# Reading a nanobody's interface with MoeZ

The surface this nanobody covers is made of helices, loops and a little strand, with aromatic and aliphatic side chains lying among charged ones. It belongs to the putative adenylyltransferase/sulfurtransferase MoeZ from Pseudomonadota, possibly to a single domain of it. Nothing here is measured: every structure and every outcome is a computed prediction.

Target sequence: MKTFDDMIAECLEQGVQELMPWDLSEWLEEATRKSPILLDIREPYEYQQFHLENSINVPRGILESACEYGYEETVPEMACSRERDIVLICRSGKRSVLAAYTLHQMGFHNTISLKTGVKGWNDFDQPMINNESAEVDLDEVDAILTEKPTPAQLGVKI

Starting nanobody: QVQLQESGGGLVQPGGSLRLSCAASGSISSINAWGWYRQTPGNQRELVATITSSGKANYADSLKGRFTISRENAENTVYLQMNSLKPEDTAIYYCKYYQVRGYDSLESYWGQGTQVTVSS

Computed backbone of the complex, before any changes:
């Protein structure tokens, strides 16, 4: 039986690349380096609250078909971008490792997972915007991203 | 746990220089970064500079040229050299330390703050 963490470890062993929030911030500021595609795989309600400027939202559940021609959910910018650098973004950098592996198998040769996700981006004090393109307050983002699982969600008997 | 100790603040005349330092102790990760922030009364903290574990420094656009961030890895210490100080640089200066623990744990720690006052 493989756990979520076991699946992540296997993807990393297979060569999935990661970068830190400070590496991405530096990349986005380099005038002579082509910017990566920022692909946010979170659910739409998560994306709508806050996301990196210039990012595209393709929820994980439709990722494969969204990245190929021939479907109603096809995102043409993704379907034609197998040679582009693609930074995959989720909440904490776990889901994006699996998604980077998936896209690599589909011929996206330069997929990279953002380690620590939007949580780490916010903790590194990097800006994000909402759906009205207004910068969001970093402390409000931190409050939203703080997990509070119930005892049942932790598997604790009541 | 990481503990931060800031030093080097104080009163200086316009045109003077100060060097701030911040030392980290405790459980230090090799994947880390530092920042300096400042806060004037009635305003939010603003970024001054960051430096990564590879030594790459980044500065707020408005502050380029007068301030230099550096780090000493052997002593887990970050510095902010502030030159040509102006009265508008008067603020509380904070160091911030970032390190990675696991996939969902970018930890950050704030220093207690040190006052810099630029006044004739």
């Amino acid at each position: 039986m493989k756990t979520f963490d076991d699946m992540i470890a296997e993807c990393l062993e297979q060569g999935v690349q990661e970068l830190m929030p400070w590496d991405l911030s530096e990349w986005l500021e380099e005038a002579t380096r082509k910017s990566p595609i920022l692909l946010d795989i979170r659910e739409p309600y998560e994306y709508q609250q806050f996301h990196l400027e210039n990012s595209i939202n393709v929820p994980r559940g439709i990722l494969e078909s969204a990245c190929e021609y021939g479907y109603e959910e096809t995102v043409p910018e993704m379907a034609c971008s197998r040679e582009r650098d693609i930074v995959l973004i989720c909440r904490s950098g776990k889901r994006s490792v699996l998604a980077a592996y998936t896209l690599h198998q589909m011929g996206f040769h330069n997929t990279i997972s953002l380690k620590t996700g939007v949580k780490g981006w916010n903790d590194f004090d990097q800006p994000m915007i909402n759906n009205e393109s207004a910068e969001v307050d970093l402390d409000e983002v931190d409050a939203i991203l703080t997990e509070k699982p119930t005892p049942a969600q932790l598997g604790v008997k009541i | 746990q990481v503990q931060l100790q800031e030093s080097g603040g104080g009163l200086v005349q316009p045109g003077g220089s100060l060097r701030l330092s911040c030392a980290a102790s405790g459980s230090i990760s090799s994947i880390n970064a530092w920042g300096w922030y400042r806060q004037t009364p009635g305003n939010q903290r603003e970024l001054v500079a960051t430096i990564t574990s590879s030594g790459k420094a980044n500065y707020a656009d408005s502050l380029k040229g007068r301030f230099t961030i550096s780090r000493e890895n052997a002593e887990n210490t970050v510095y902010l050299q502030m030159n040509s100080l102006k009265p508008e640089d008067t603020a509380i200066y904070y160091c911030k330390y970032y390190q990675v623990r696991g996939y969902d744990s970018l930890e950050s720690y704030w220093g207690q703050g040190t006052q810099v006052t630029v006044s004739s």

Numbering runs sequentially along each chain and follows no antibody scheme. All mutations are in the binder, and each design is built on and compared with the best so far, called the current lead.

## 1. Y98F

Does Y98F weaken the interaction with the target?

Prediction: No, it is essentially unaffected, and the starting design remains the current lead. Binder Tyr98, in CDR3, lies against target Asp123 and Phe124 and hydrogen-bonds to Asp125. Phenylalanine keeps the packing without the bond, so the hydroxyl seems dispensable.

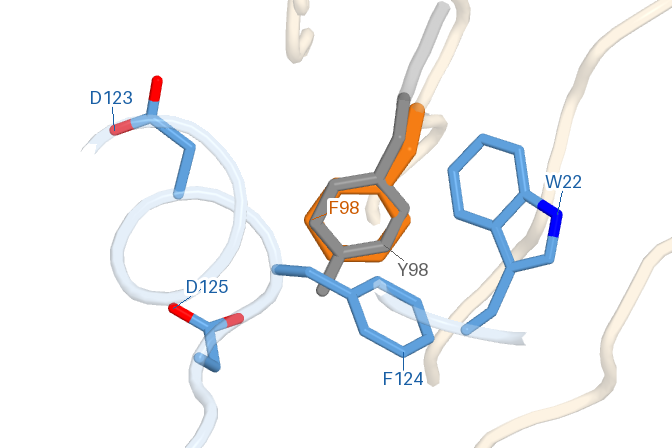
Y98F beside target Trp22, Asp123, Phe124 and Asp125, with the old side chain gray, the new one orange and target residues blue. Each close-up shows one of several predicted models, with close polar atoms joined by dashes; the text counts only contacts that most of the models share.

## 2. K96S, G102D, L106G

Do K96S, G102D and L106G impair binding?

Prediction: Yes, binding is impaired, and the current lead stays. No reliable pose emerges for this CDR3 variant. Plausible costs are binder Lys96's salt bridge to target Asp125 and binder Leu106's packing around target Trp22 and Phe124.

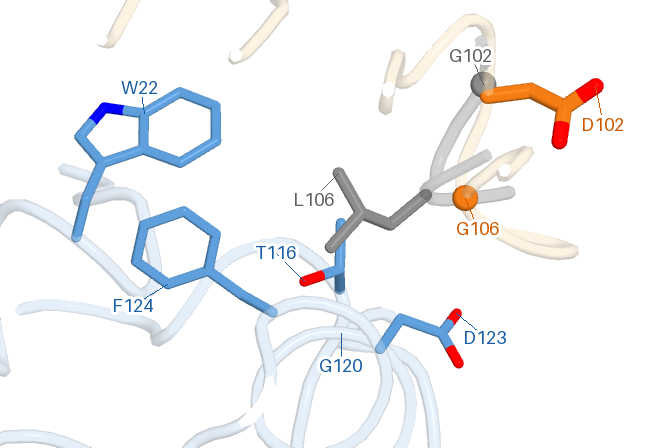
L106G and G102D, with target Trp22, Asp123 and Phe124.

## 3. L106I

How does L106I look for binding?

Prediction: Very promising. Binding improves greatly, making this the current lead. Binder Ile106 keeps leucine's contacts with target Trp22, Gly120 and Asp123, trades Thr116 and Phe124 for Met20 and Pro21, and adds a backbone hydrogen bond to Asp123. The two side chains are isomers, so isoleucine's earlier branch probably fits this largely nonpolar hollow better.

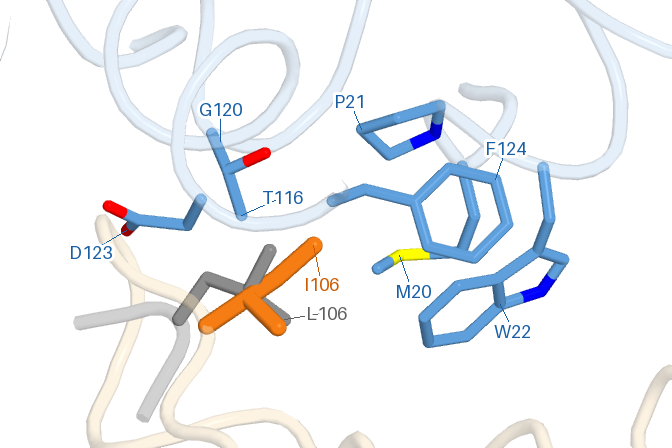
L106I among target Met20, Pro21, Trp22, Gly120 and Asp123.

## 4. Y98F, Y103H, S105L

After Y98F, Y103H and S105L, does the binder attach better?

Prediction: No, it attaches less well, and the mutations are dropped. In the current lead, binder Tyr103 hydrogen-bonds to target Glu18 and the Gly93 backbone while resting against Lys94 and Lys115. The shorter histidine only grazes them, a likely cost, as Y98F alone is neutral. Binder Leu105 adds no firm contact.

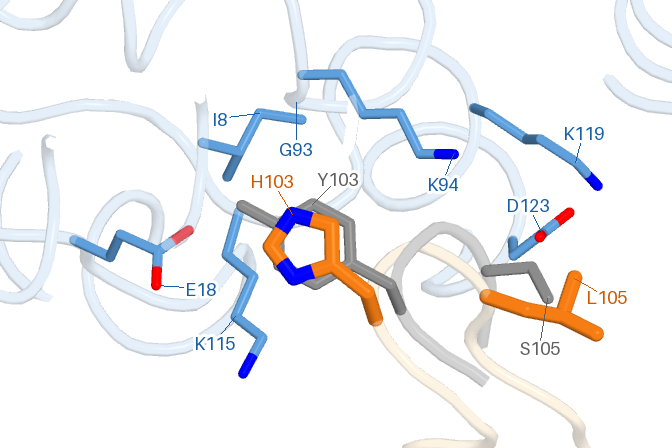
Y103H and S105L, with target Glu18, Gly93, Lys94 and Lys115.

## 5. Y98W, Y103V, S105G, I106F

How do Y98W, Y103V, S105G and I106F affect recognition of the target?

Prediction: Recognition suffers, so the current lead holds. Binder Trp98 bonds to the target's Asp123 backbone in place of Asp125. Binder Val103 reaches only target Ile8, and binder Phe106 misses target Met20 and Pro21. Any of these changes could contribute.

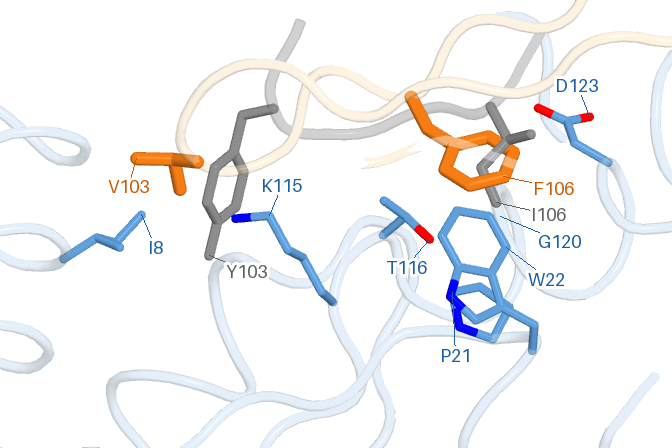
I106F and Y103V, with target Ile8, Pro21, Trp22 and Asp123.

## 6. N32K, Y98Q, Y103W

Do N32K, Y98Q and Y103W weaken the interaction?

Prediction: Yes, severely, and none is kept. No dependable pose is available to explain why. Glutamine removes the binder's ring beside target Phe124, and tryptophan cannot reproduce binder Tyr103's hydroxyl, so both are suspects.

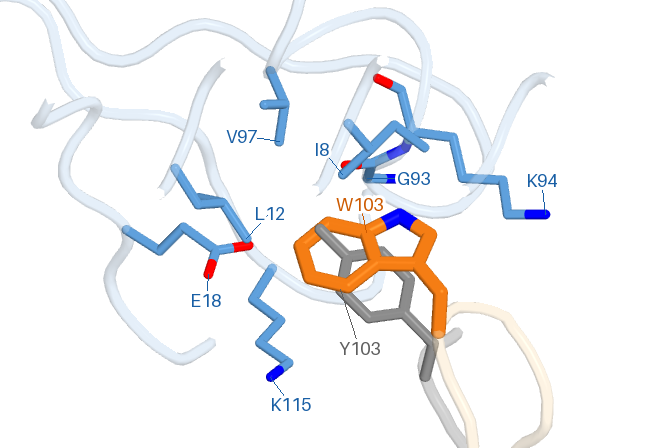
Y103W near target Glu18, Gly93, Lys94 and Lys115.

## 7. N32Q, N58T, Y98R, S105T

Is binding impaired by N32Q, N58T, Y98R and S105T?

Prediction: Yes, badly, leaving the current lead in place. Binder Arg98 forms a salt bridge with target Asp125, but binder Lys96 loses its own, perhaps through competition. Binder Val100 and Ile106 also leave target Met20. The other three positions have little contact before or after.

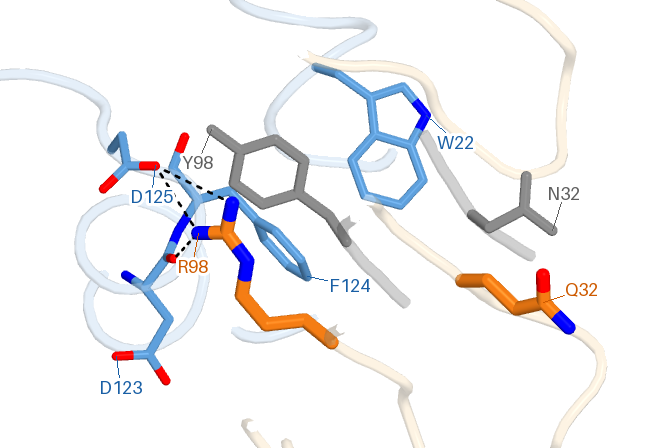
Y98R and N32Q, with target Trp22, Asp123, Phe124 and Asp125.

## 8. N32S, N58H, K96R, Y103F

How do N32S, N58H, K96R and Y103F look for binding?

Prediction: Poor. Binding deteriorates, and the design is set aside. Binder Arg96 preserves the bridge to target Asp125, and binder His58 gains a hydrogen bond to target Glu29. Binder Phe103, however, loses both of tyrosine's hydrogen bonds, suggesting that this hydroxyl matters.

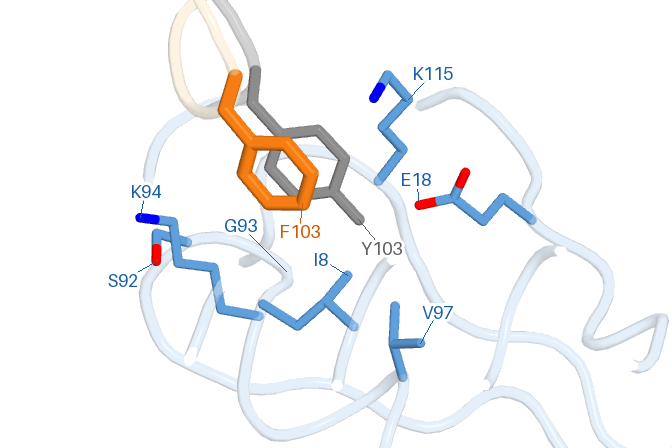
Y103F near target Glu18, Gly93, Lys94 and Lys115.

## 9. Y103I, D104E, I106Y

With Y103I, D104E and I106Y, does the binder attach better?

Prediction: No, far less well, and the current lead stands. The pose is uncertain, so causes are conjecture: isoleucine cannot supply binder Tyr103's hydrogen bonds, and tyrosine at 106 may be too bulky beside target Trp22.

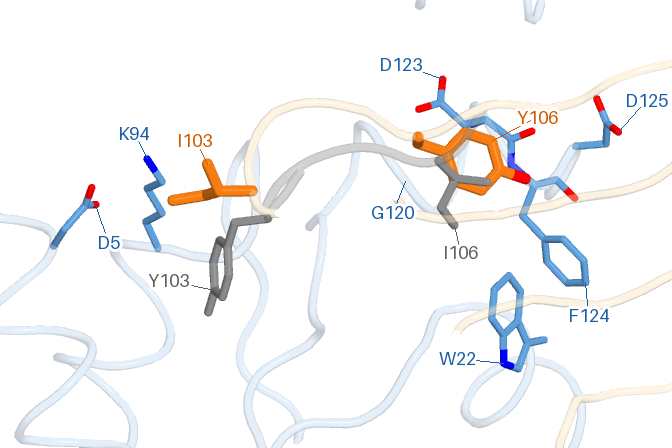
I106Y and Y103I laid onto the earlier design's pose, with target Trp22, Lys94, Asp123 and Phe124.

## 10. I31L, N58K, V100E

What do I31L, N58K and V100E do to recognition?

Prediction: Recognition improves, and all three enter the current lead. Two salt bridges appear: binder Lys58, in CDR2, with target Glu29, and binder Glu100 with target Lys115, replacing valine's contact with Met20. Binder Leu31, in CDR1, keeps target Met20 but leaves Trp22. Charge pairing may help, although no mutation is isolated. Binder Ile106's backbone bond disappears, so it seems inessential.

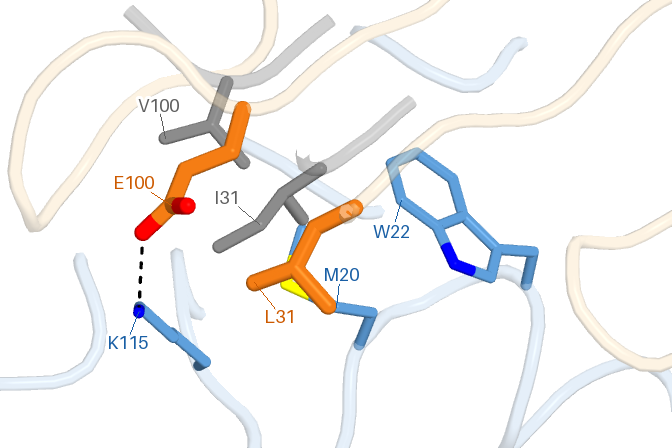
I31L and V100E, with target Met20, Trp22 and Lys115.

## 11. L31D, Y103S, I106N

Do L31D, Y103S and I106N weaken the interaction?

Prediction: Yes, greatly, and they are discarded. Binder Asp31 hydrogen-bonds to target Trp22 but sits near the like-charged Asp23. Binder Ser103 loses tyrosine's hydrogen bonds and packing. Binder Asn106 bonds to the target's Gly120 backbone yet abandons Met20 and Pro21. The new polar bonds apparently cannot repay these losses.

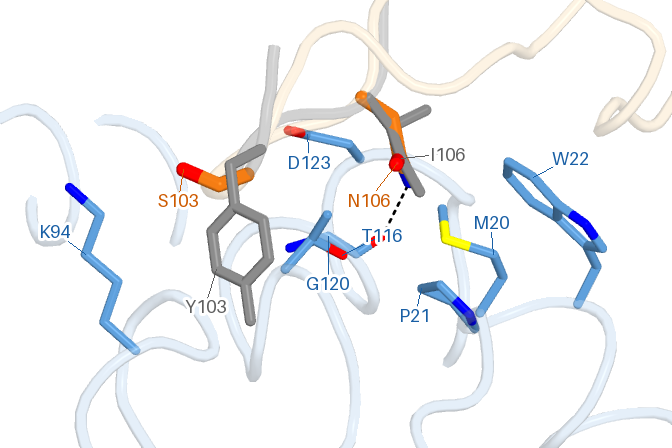
I106N and Y103S, with target Met20, Pro21, Trp22, Lys94 and Gly120.

## 12. L31P, S54D, I106Y

Do L31P, S54D and I106Y impair binding?

Prediction: Yes, sharply, so the current lead is unchanged. No trustworthy pose results. Binder Ser54 normally hydrogen-bonds to target Glu26, which could repel an aspartate. Proline may distort CDR1, and tyrosine may again crowd the site around binder position 106.

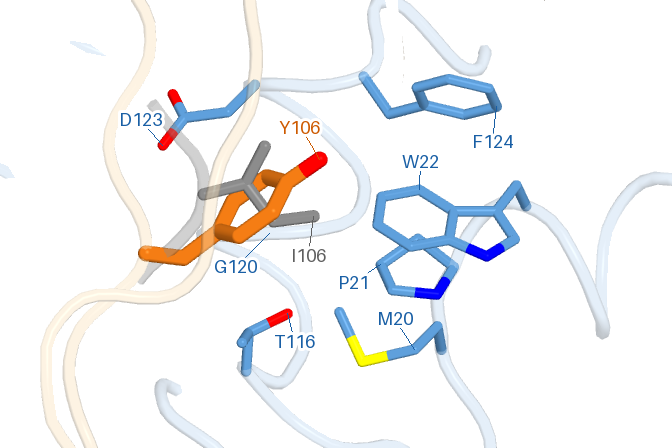
I106Y among target Met20, Pro21, Trp22 and Asp123.

## 13. L31F, T52L, Y103F

How do L31F, T52L and Y103F look for binding?

Prediction: Poor. Binding declines, and none carries forward. Binder Phe31 loses target Met20, while binder Leu52 keeps target Trp22 and adds Glu26. Binder Phe103 again lacks the bonds to target Glu18 and Gly93, strengthening the case for tyrosine without proving it.

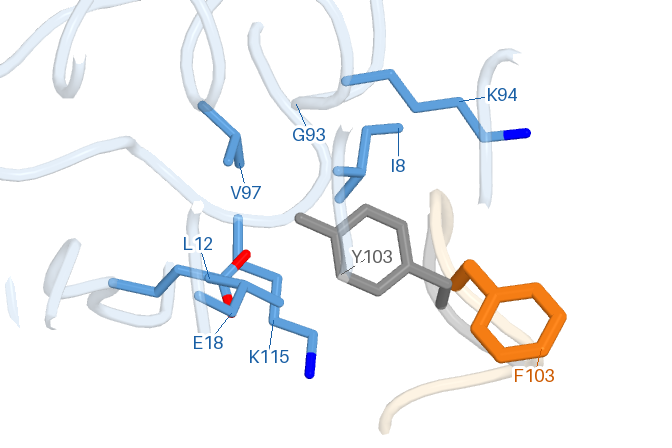
Y103F near target Ile8, Glu18, Gly93 and Lys94.

## 14. E100T

After E100T, does the binder attach better?

Prediction: No, about as before, and the current lead keeps Glu100. Threonine exchanges the salt bridge to target Lys115 for packing against Met20. Either contact seems to serve, so this bridge alone is unlikely to explain design 10.

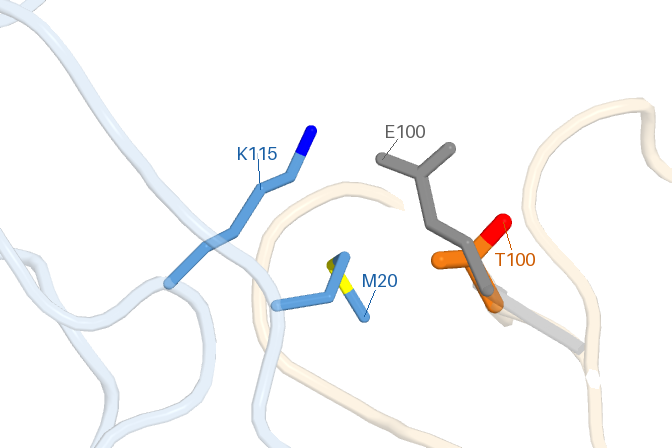
E100T with target Met20 and Lys115.

## 15. S53R, S54T, Y98G, D104Y

How do S53R, S54T, Y98G and D104Y affect recognition?

Prediction: Recognition suffers heavily, and the current lead remains. The binder finds no convincing pose. Glycine strips away the ring facing target Phe124, and tyrosine replaces binder Asp104's negative charge beside target Lys94, but blame cannot be assigned.

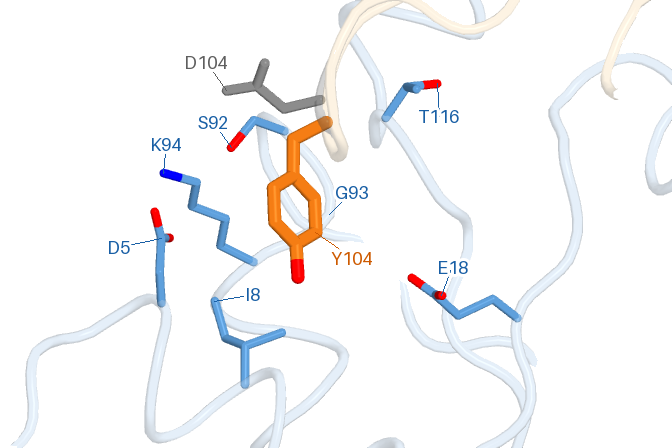
D104Y near target Ser92, Gly93 and Lys94.

## 16. L31F, A33T, D104G

Do L31F, A33T and D104G weaken the interaction?

Prediction: Yes, they weaken it and are not retained. Binder Phe31 and Thr33 keep their predecessors' partners. Binder Gly104 trades packing against target Ser92 and Lys94 for backbone hydrogen bonds to Ser92 and Lys119. Binder Tyr37 and Thr52 lose target Asp125 and Trp22, respectively. The contacts offer no single explanation.

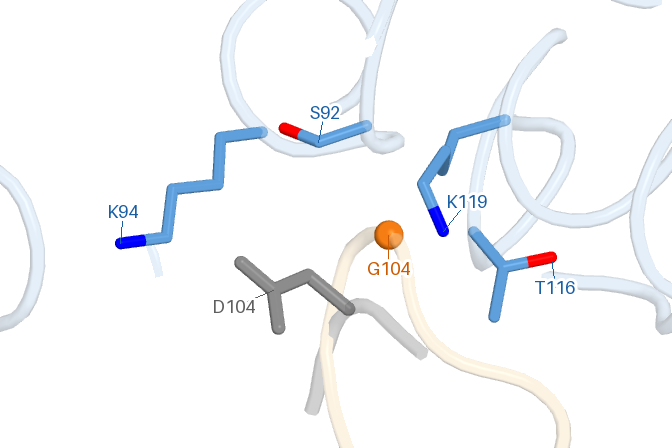
D104G with target Ser92, Lys94 and Lys119.

## 17. N32D, T52S, Y103D, I106N

Is binding impaired by N32D, T52S, Y103D and I106N?

Prediction: Yes, drastically, and the current lead holds. No pose can be relied on. Binder Tyr103 and Ile106 both give way to small polar residues, probably sacrificing much packing, and target Glu18 may repel the aspartate at 103.

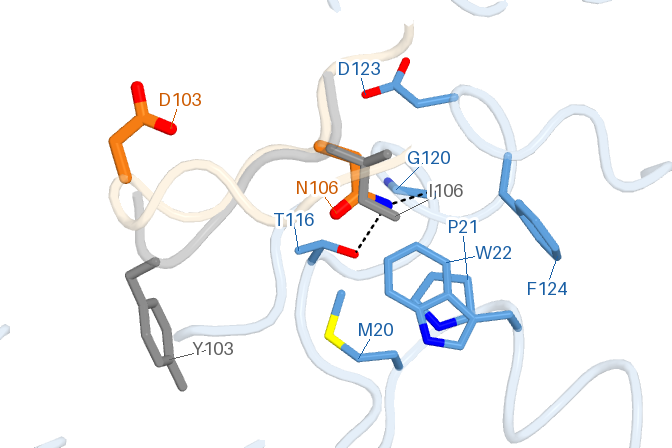
I106N and Y103D, with target Met20, Pro21, Trp22 and Asp123.

## 18. I28L, W34M, T52S, Y98F

How do I28L, W34M, T52S and Y98F look for binding?

Prediction: Promising. Binding improves, and this becomes the current lead. Binder Ser52 stays against target Trp22 and hydrogen-bonds to Glu26 through both side chain and backbone. Binder Phe98 loses its bond to target Asp125 but adds packing against Trp22. Binder Lys58 swaps its salt bridge for hydrogen bonds to target Ser25 and Gln126. Binder Leu28 and Met34 make no lasting contact, though they could act indirectly, so credit stays with the group.

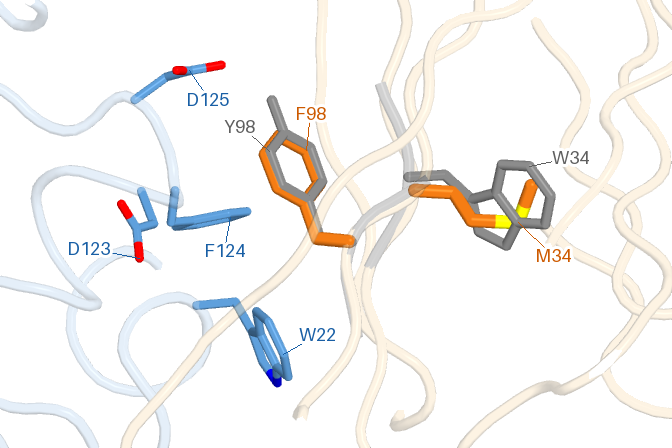
Y98F and W34M, with target Trp22, Asp123, Phe124 and Asp125.

## What this target wants

Design 18 is the best overall, predicted to bind far better than the start, with a confidently modelled interface. It carries I28L, I31L, W34M, T52S, N58K, Y98F, V100E and L106I.

Final nanobody: QVQLQESGGGLVQPGGSLRLSCAASGSLSSLNAMGWYRQTPGNQRELVATISSSGKAKYADSLKGRFTISRENAENTVYLQMNSLKPEDTAIYYCKYFQERGYDSIESYWGQGTQVTVSS

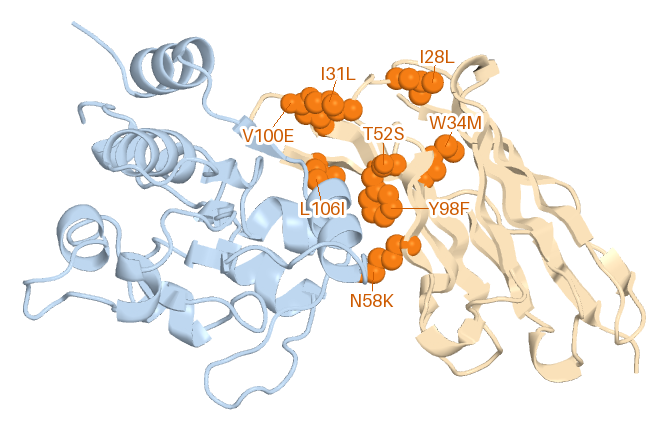
The whole final complex, with the target pale blue, the binder pale orange and side chains that differ from the start as orange spheres.

The predictions favor a nonpolar core around target Trp22 and Phe124. Isoleucine at binder position 106, reaching target Met20 and Pro21, has the clearest support. Binder position 98 suits phenylalanine or tyrosine. Position 103 appears to need tyrosine, with its ring against target Lys94 and Lys115 and its hydroxyl available to Glu18 and Gly93, although it is never changed alone.

Around that core, the predictions favor complementary polar partners: binder Lys96 and Tyr37 for target Asp125, binder Asp104 for target Lys94, binder Ser52 for target Glu26, and binder Lys58 near target Ser25, Glu29 and Gln126. Binder position 100 accepts glutamate or threonine.

Judging from combined mutations, the predictions argue against replacing binder Tyr103, putting glycine, asparagine or an aromatic residue at 106, removing the ring at 98, or placing acidic side chains beside target Glu18, Asp23 or Glu26.